# Substitutions in an antibody Fv against a Burkholderia acyl carrier protein

Target, acyl carrier protein from the Burkholderia cepacia complex: MQPVTDHEPADQTRTALEGQIITALAGILDCDAETLSPIGRFDELGLDSLTSFRFAARLEEQLGTAIDVEWLYDYPTPGDLAAFLCTQC

Starting antibody Fv: VH: QVQLVQSGGGLVQPGGSLRVSCAASGFPFEFHNMDWVRQAPGKGFEWVGRSRGLLKGLTTEYAASVRGRFTISRHTSEDLLYLELNTVKTEDTAVYFCARAAVSGTPGYRERYYLDIWGQGTMVTVSS VL: DIQMTQSPSSVSASVGDRVIITCRASQGIDDELAWYQQKPGRAPRLLIYDASRLFSGVPSRFSGRGSGTEFTLTINSLQPEDFATYYCQQVYSLPVTFGGGTKVEIK

Predicted structure:
């Protein structure tokens, strides 16, 4: 049982973000989250403009913060996007 | 599914203390802004405060009427939100609601927060 | 703080009627306004956000309009389940503030 804390270490925050991003991505792609990787590129997984918009909207709902669809191109993997979102804190 | 379930509350004497709890489920609680809002019997709503989510720095804001007397905190690993009412006054008598503040607006410009999920409410009565 | 004034304080209407509720802000708040419905003994539910956007699952007979300082909630073709109290809320600045409420009673 881990002790109660007021915050998570930076690595745990990024890992939690990656998990949320992968969960949303799996929902959009209708696949098992286990088959997705933090280094897999969104465009290589078949996201087009419509599904990218839906993915950004899903992330916004999950993360409670506004998500710009252009970030999916600038930070094109779950790992890249999670690292970027950490810098926004 | 997505829900907020409240507990705590009851009768407290003026000057006393009480804690109200709010258990979140069905969404990533640690990332969301959460508000406390109260409604005195037969009255409208008064915002009590906001606990900001992880990506917003985990800061808290309070209404002037409760600042210095109430504390909002989280037990993030258990998806629990707390409101501690200290040095209570009779005017603190109300039903207390926790609510999730859903985001709208443009990234990097202006975000707005609307209360899209509410707990069922917890009655706090301050009476001598 | 931004004061929100609702009118009327109550209205009696029949099933099928059109009901219009007004909310005024003490300063400009752009479109940063929400509408909530509360039934007795229940928590409120969100109806409208960003002044005019219908929240998911809310019937299309509800609509909102306005910007700046003047806002309206319209219920087209009132239904028996619409008996409730309605509140506006500005989200422009903290502290976020609510109107005093409008009670809609079915004749």

HC and LC mark the antibody's heavy and light chains, each numbered sequentially. All structures and binding effects here are predicted by computer, and none is measured.

The site includes a helical patch around target T13, A16, L17 and Q20, the helix end at E60 to L63, and the loop from G64 to D68, with W71 beyond. At the start, the antibody's CDR-H1 and CDR-H2 loops cover the helical patch, while CDR-H3 lies along the target loop. Each round tests a substitution against the incumbent, the best design so far.

## Round 1: HC F31W

Problem: HC F31 rests against target A16, L17, Q20 and L63. If we make F31W, do we lose predicted affinity?

Solution: Yes, predicted affinity falls, and F31 stays. Tryptophan keeps those contacts and adds target T13, but its neighbours shift. HC P28 loses target Q20, HC L54 loses T13, and HC L55 trades L17 for L85. The larger ring probably crowds them.

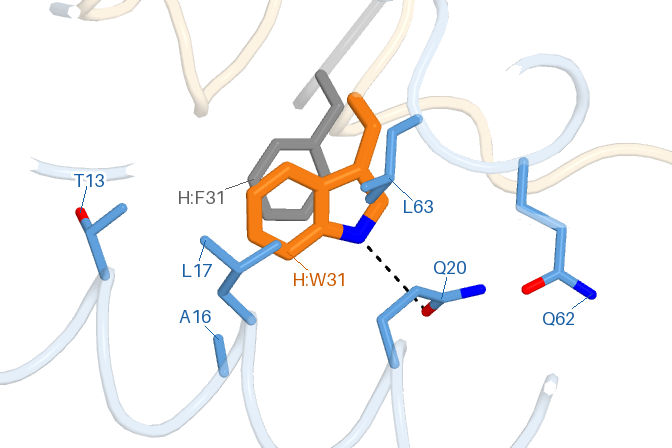
HC F31W among target T13, A16, L17, Q20, Q62 and L63, with the old side chain gray, the new one orange and target residues blue. The close-ups each come from a single predicted structure, whose polar contacts are dashed; the text counts only contacts that most of the models share.

## Round 2: HC Y113F

Problem: HC Y113, in CDR-H3, only grazes target G64. Is the predicted effect of Y113F on affinity positive, negative, or null?

Solution: Positive, so Y113F joins the incumbent. The ring still just grazes G64, while HC K56 now leans on target T65. Removing the hydroxyl may help nearby loops settle, though the contacts give no clear cause.

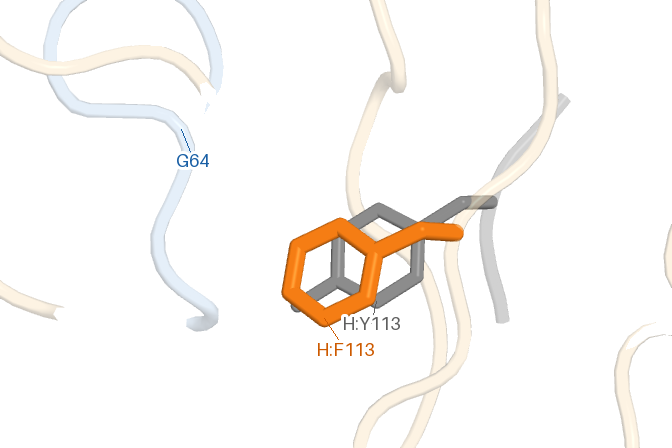
HC Y113F beside target G64.

## Round 3: HC L55R

Problem: HC L55, in CDR-H2, touches target L17 and T65. Does L55R confer improved recognition of the target in the model?

Solution: No, predicted recognition worsens sharply, and L55 stays. The antibody can no longer be placed reliably on the target. A long, charged side chain probably suits this largely nonpolar spot poorly.

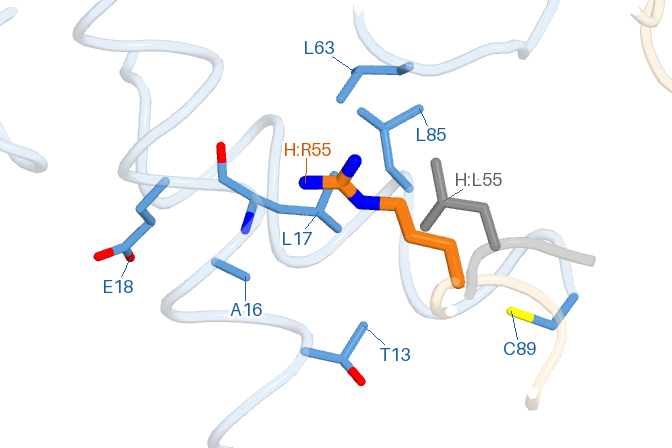
HC L55R overlaid on the incumbent's pose, near target T13, L17, L63, L85 and C89.

## Round 4: HC E111S

Problem: HC E111, in CDR-H3, lies against target A66 and hydrogen-bonds to its backbone. Would you expect E111S to loosen this binder's hold on the target?

Solution: Yes, the predicted hold loosens greatly, so E111 remains. Serine makes no lasting contact, and HC K56 stops leaning on target T65. Serine can form hydrogen bonds, but it is probably too short to reach the target backbone.

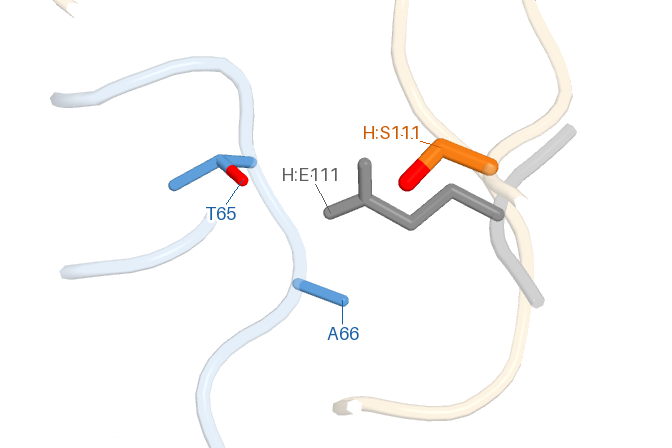
HC E111S with target T65 and A66.

## Round 5: HC F31G

Problem: The HC F31 ring covers target A16, L17, Q20 and L63. If we make F31G, do we lose predicted affinity?

Solution: Yes, it falls steeply, and the incumbent stands. The model finds no dependable binding arrangement. Glycine removes the whole ring and makes the backbone more flexible. Together with the tryptophan result, this suggests a site that needs filling but has limited room.

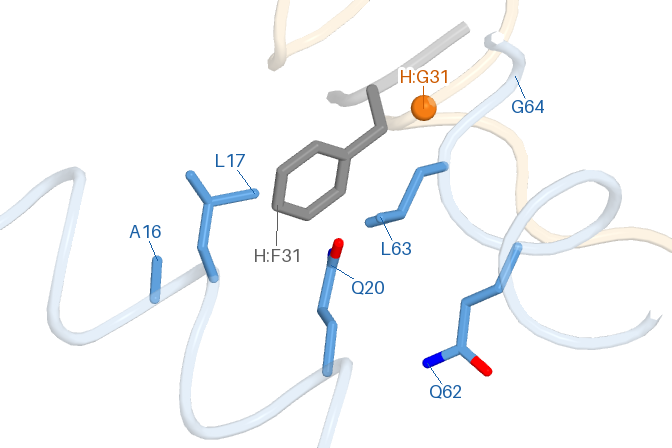
HC F31G with target A16, L17, Q20, Q62, L63 and G64.

## Round 6: HC H32L

Problem: HC H32 hydrogen-bonds to the backbone of target E61 and touches Q62 and G64. Is the predicted effect of H32L on affinity positive, negative, or null?

Solution: Strongly negative, so H32 stays. The binding position becomes uncertain. Leucine cannot make the hydrogen bond, and its forked shape may fit the helix end badly. This round alone cannot separate those explanations.

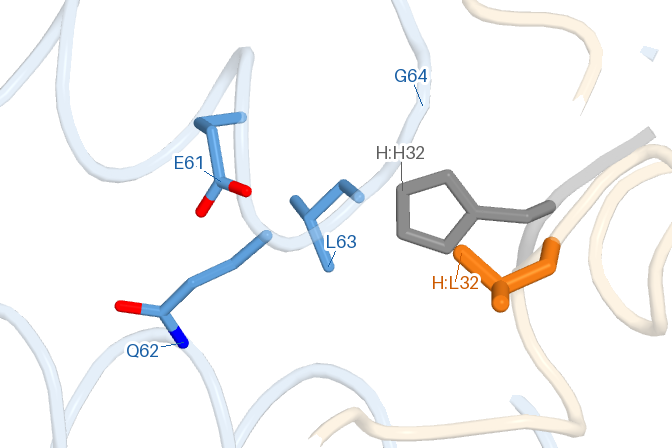
HC H32L overlaid on the incumbent's pose, with target E61, Q62, L63 and G64.

## Round 7: HC K56T

Problem: HC K56, in CDR-H2, leans on target T65. Does K56T confer improved recognition in the model?

Solution: No, predicted recognition is far poorer, and K56 is retained. No trustworthy complex emerges. Threonine probably lacks the reach of lysine, whose amino group hydrogen-bonds to T65 in the starting design.

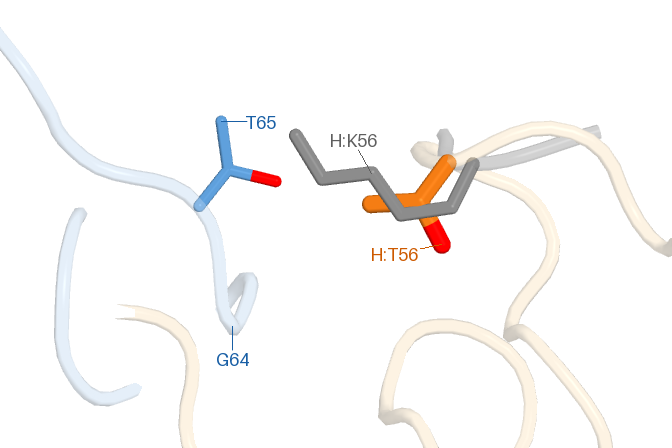
HC K56T overlaid on the incumbent's pose, with target G64 and T65.

## Round 8: LC F55L

Problem: LC F55, in CDR-L2, has no persistent contact with the target. Would you expect F55L to loosen the binder's hold?

Solution: Yes, the predicted hold is much looser, so F55 stays. The model cannot settle on a placement. Target contacts do not explain this, although the ring may support the heavy-chain loops from within the antibody.

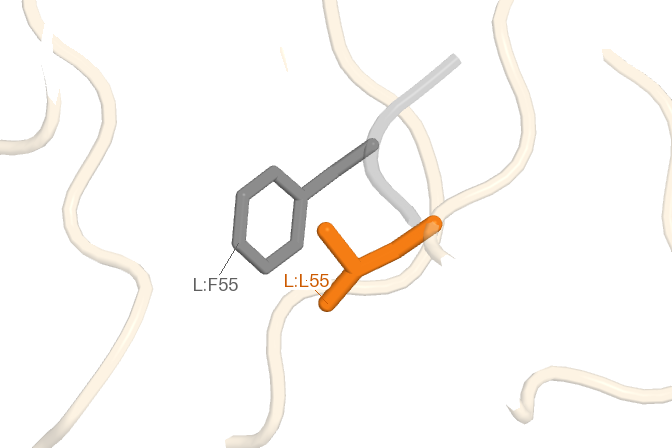
HC-neighbouring light chain, LC F55L, with no target residue near enough to draw.

## Round 9: HC P28T

Problem: HC P28, in CDR-H1, sits against target Q20 and Q62. If we make P28T, do we lose predicted affinity?

Solution: No, we gain it, and P28T joins Y113F in the incumbent. Threonine swaps those contacts for a hydrogen bond to the backbone of target Q62, while HC H32 loses its contact with G64. The gain could come from the new bond or from freeing the loop of proline's rigid ring.

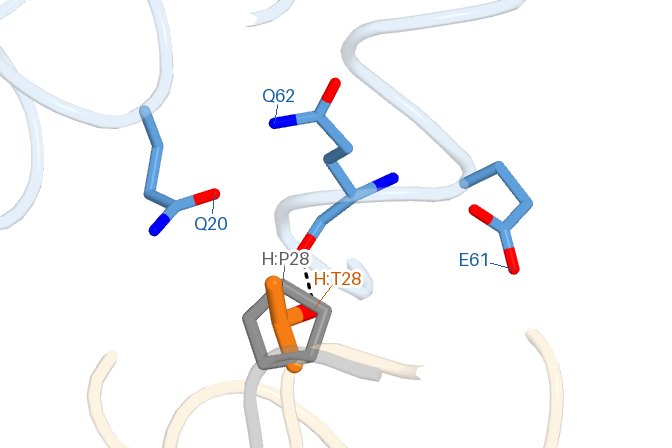
HC P28T with target Q20, E61 and Q62.

## Round 10: HC V103I

Problem: HC V103, in CDR-H3, nestles against target E60, G64, T65 and A66. Is the predicted effect of V103I on affinity positive, negative, or null?

Solution: Negative by a wide margin, so V103 stays. Isoleucine touches the same residues, but HC E111 loses a hydrogen bond it has been making to target T65. The extra carbon probably disturbs a close fit along the target loop.

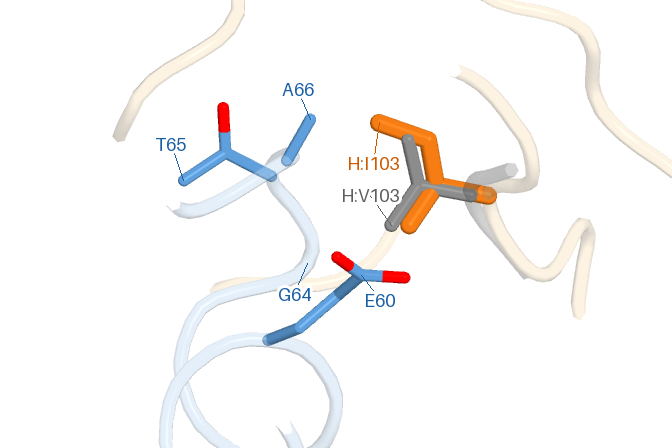
HC V103I with target E60, G64, T65 and A66.

## Round 11: HC G108D

Problem: HC G108, in CDR-H3, lightly brushes target W71. Does G108D confer improved recognition in the model?

Solution: No, predicted recognition worsens, and G108 remains. Aspartate finds no stable partner, and HC V103 loses target A66. The loop may need glycine's flexibility, or an added negative charge may be unwelcome near this acidic target.

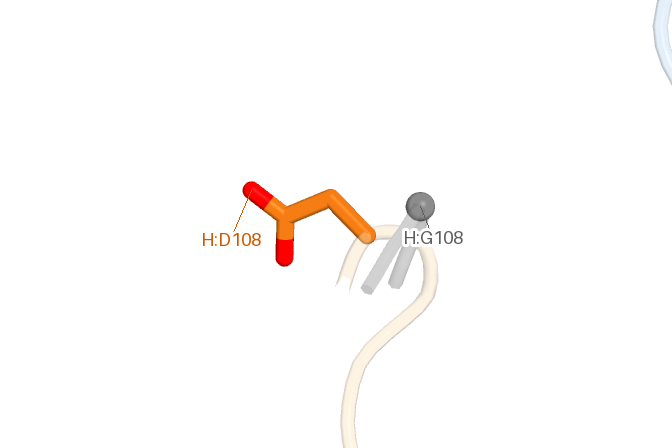
HC G108D, with no target residue near enough to draw.

## Round 12: HC R100K

Problem: HC R100, in CDR-H3, forms a salt bridge with target E61. Would you expect R100K to loosen the binder's hold?

Solution: No, it tightens the predicted hold, and R100K joins Y113F and P28T in the incumbent. Lysine keeps the positive charge but makes no consistent target contact, while HC H32 regains target G64. The salt bridge appears dispensable. Perhaps the slimmer lysine lets CDR-H1 sit better, but the contacts do not fully explain the gain.

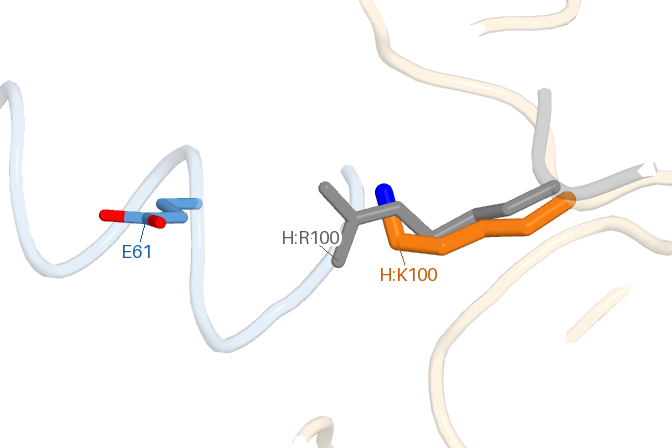
HC R100K with target E61.

## Round 13: HC H32M

Problem: HC H32 hydrogen-bonds to the backbone of target E61 and touches G64. If we make H32M, do we lose predicted affinity?

Solution: No, predicted affinity is about the same, and the incumbent keeps H32. Methionine gives up the hydrogen bond and lies against target Q62, L63 and G64, so that bond seems replaceable. Its flexible, unbranched chain may fit where leucine does not, though the two are tested in different incumbents.

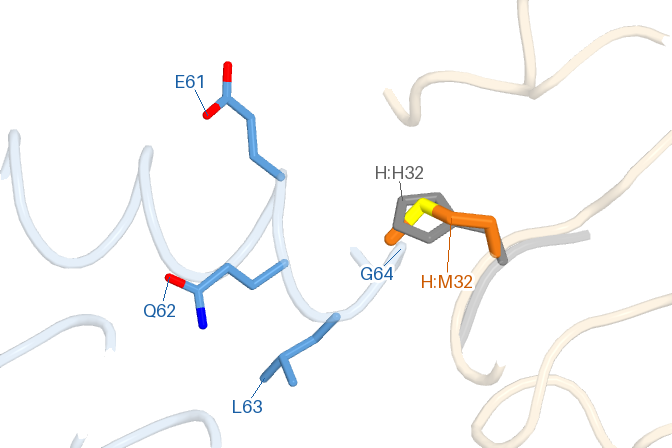
HC H32M with target E61, Q62, L63 and G64.

## Round 14: HC L55A

Problem: HC L55 rests on target L17 and T65. Is the predicted effect of L55A on affinity positive, negative, or null?

Solution: Heavily negative, so L55 stays. Alanine only skims target L17, L63 and C89. Taken with the arginine result, this suggests that the position needs both nonpolar character and enough bulk to span the gap.

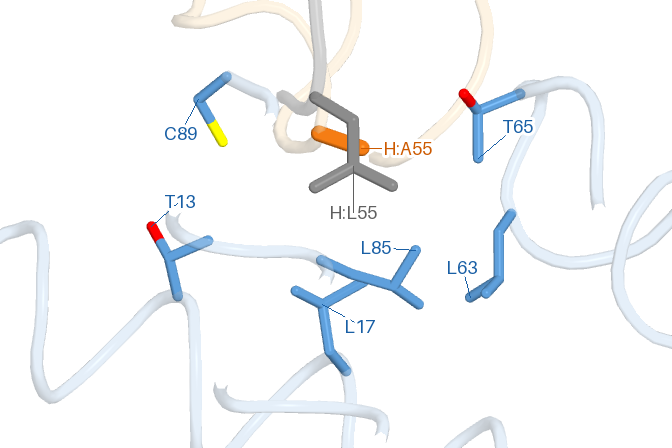
HC L55A with target T13, L17, L63, T65, L85 and C89.

## Round 15: HC V103N

Problem: HC V103 fits against target E60, G64, T65 and A66. Does V103N confer improved recognition in the model?

Solution: No, predicted recognition is much worse, and V103 is kept. Asparagine makes only glancing contact with G64, T65 and A66, and HC L55 and K56 both lose their contacts with target T65. Since isoleucine also fares badly, valine's compact shape probably matters along with its nonpolar surface.

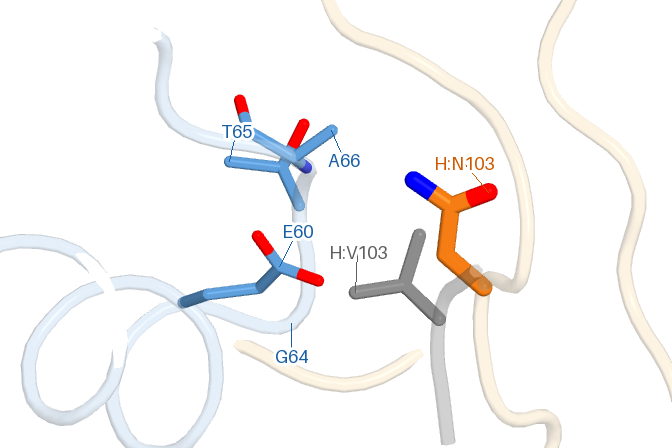
HC V103N with target E60, G64, T65 and A66.

## Round 16: HC T28L

Problem: HC T28 hydrogen-bonds to the backbone of target Q62. Would you expect T28L to loosen the binder's hold?

Solution: No, the predicted hold is essentially unchanged, and the incumbent keeps T28. Leucine replaces the bond with contacts to target Q20 and Q62, while HC F31 loses A16. Either packing compensates for the bond, or the earlier gain here comes mainly from removing proline.

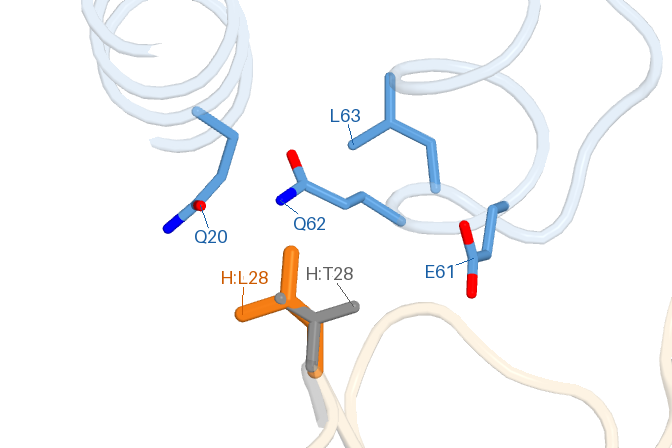
HC T28L with target Q20, E61, Q62 and L63.

## Round 17: HC E111G

Problem: HC E111 now hydrogen-bonds to both target T65 and the backbone of A66, and lies against A66. If we make E111G, do we lose predicted affinity?

Solution: Yes, it drops sharply, so E111 stays. The model gives no reliable arrangement for the complex. Glycine has no side chain to make either bond, which probably leaves CDR-H3 poorly anchored.

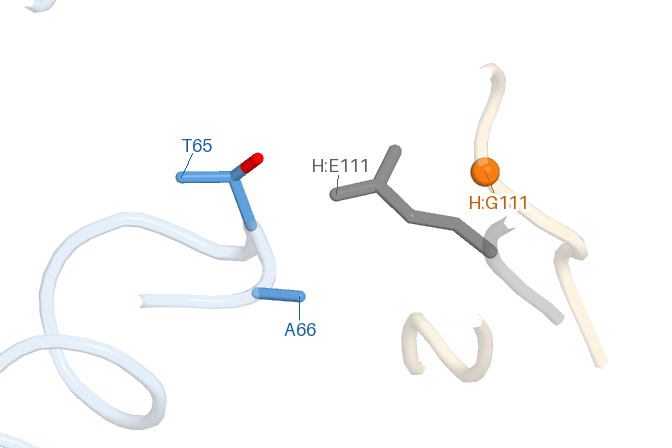
HC E111G with target T65 and A66.

## Round 18: HC E111P

Problem: HC E111 holds target T65 and A66 through the same hydrogen bonds. Is the predicted effect of E111P on affinity positive, negative, or null?

Solution: Strongly negative, and the incumbent stands. The antibody's placement is again uncertain. Proline may distort the loop, but what it shares with serine and glycine is the absence of a long side chain ending in a carboxylate, the likelier common cause.

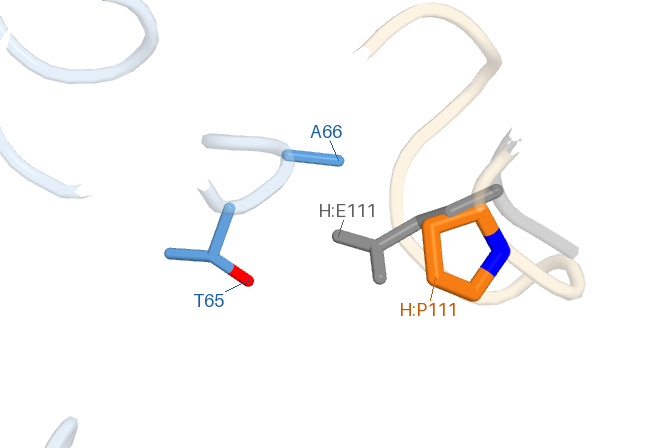
HC E111P with target T65 and A66.

## The resulting design

The best design carries HC P28T+R100K+Y113F. It is predicted to bind far better than the starting antibody, and its interface is modelled with confidence.

Final sequence: VH: QVQLVQSGGGLVQPGGSLRVSCAASGFTFEFHNMDWVRQAPGKGFEWVGRSRGLLKGLTTEYAASVRGRFTISRHTSEDLLYLELNTVKTEDTAVYFCAKAAVSGTPGYRERFYLDIWGQGTMVTVSS VL: DIQMTQSPSSVSASVGDRVIITCRASQGIDDELAWYQQKPGRAPRLLIYDASRLFSGVPSRFSGRGSGTEFTLTINSLQPEDFATYYCQQVYSLPVTFGGGTKVEIK

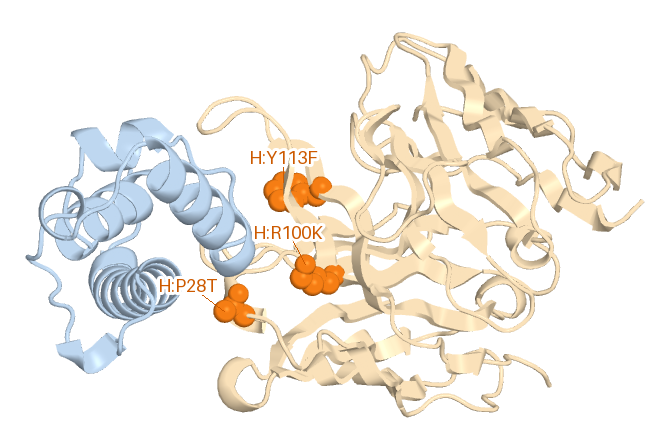
The whole final complex, with the target pale blue, the antibody pale orange and the side chains that differ from the start as orange spheres.

## What this target wants from a binder

At the helical patch around target L17 and L63, the predictions favor nonpolar side chains of the right size: phenylalanine at HC 31 and leucine at HC 55. They disfavor shrinking either, enlarging the ring, or bringing in arginine at HC 55.

Along target G64 to A66, they favor a compact valine at HC 103 and long polar side chains, HC K56 and E111, that reach T65 and the A66 backbone. Every replacement tried at these positions is predicted to be very costly. HC L54 and P107 also touch the target but are untested.

Near target E61 and Q62 there is more freedom. HC 28 accepts threonine or leucine, with threonine preferred to proline, and HC 32 accepts histidine or methionine, while leucine fares badly there.

At the margins, the predictions favor lysine at HC 100, even without a salt bridge, and phenylalanine at HC 113. They also favor keeping HC G108 and LC F55, so a residue with little or no target contact should not be assumed free to change.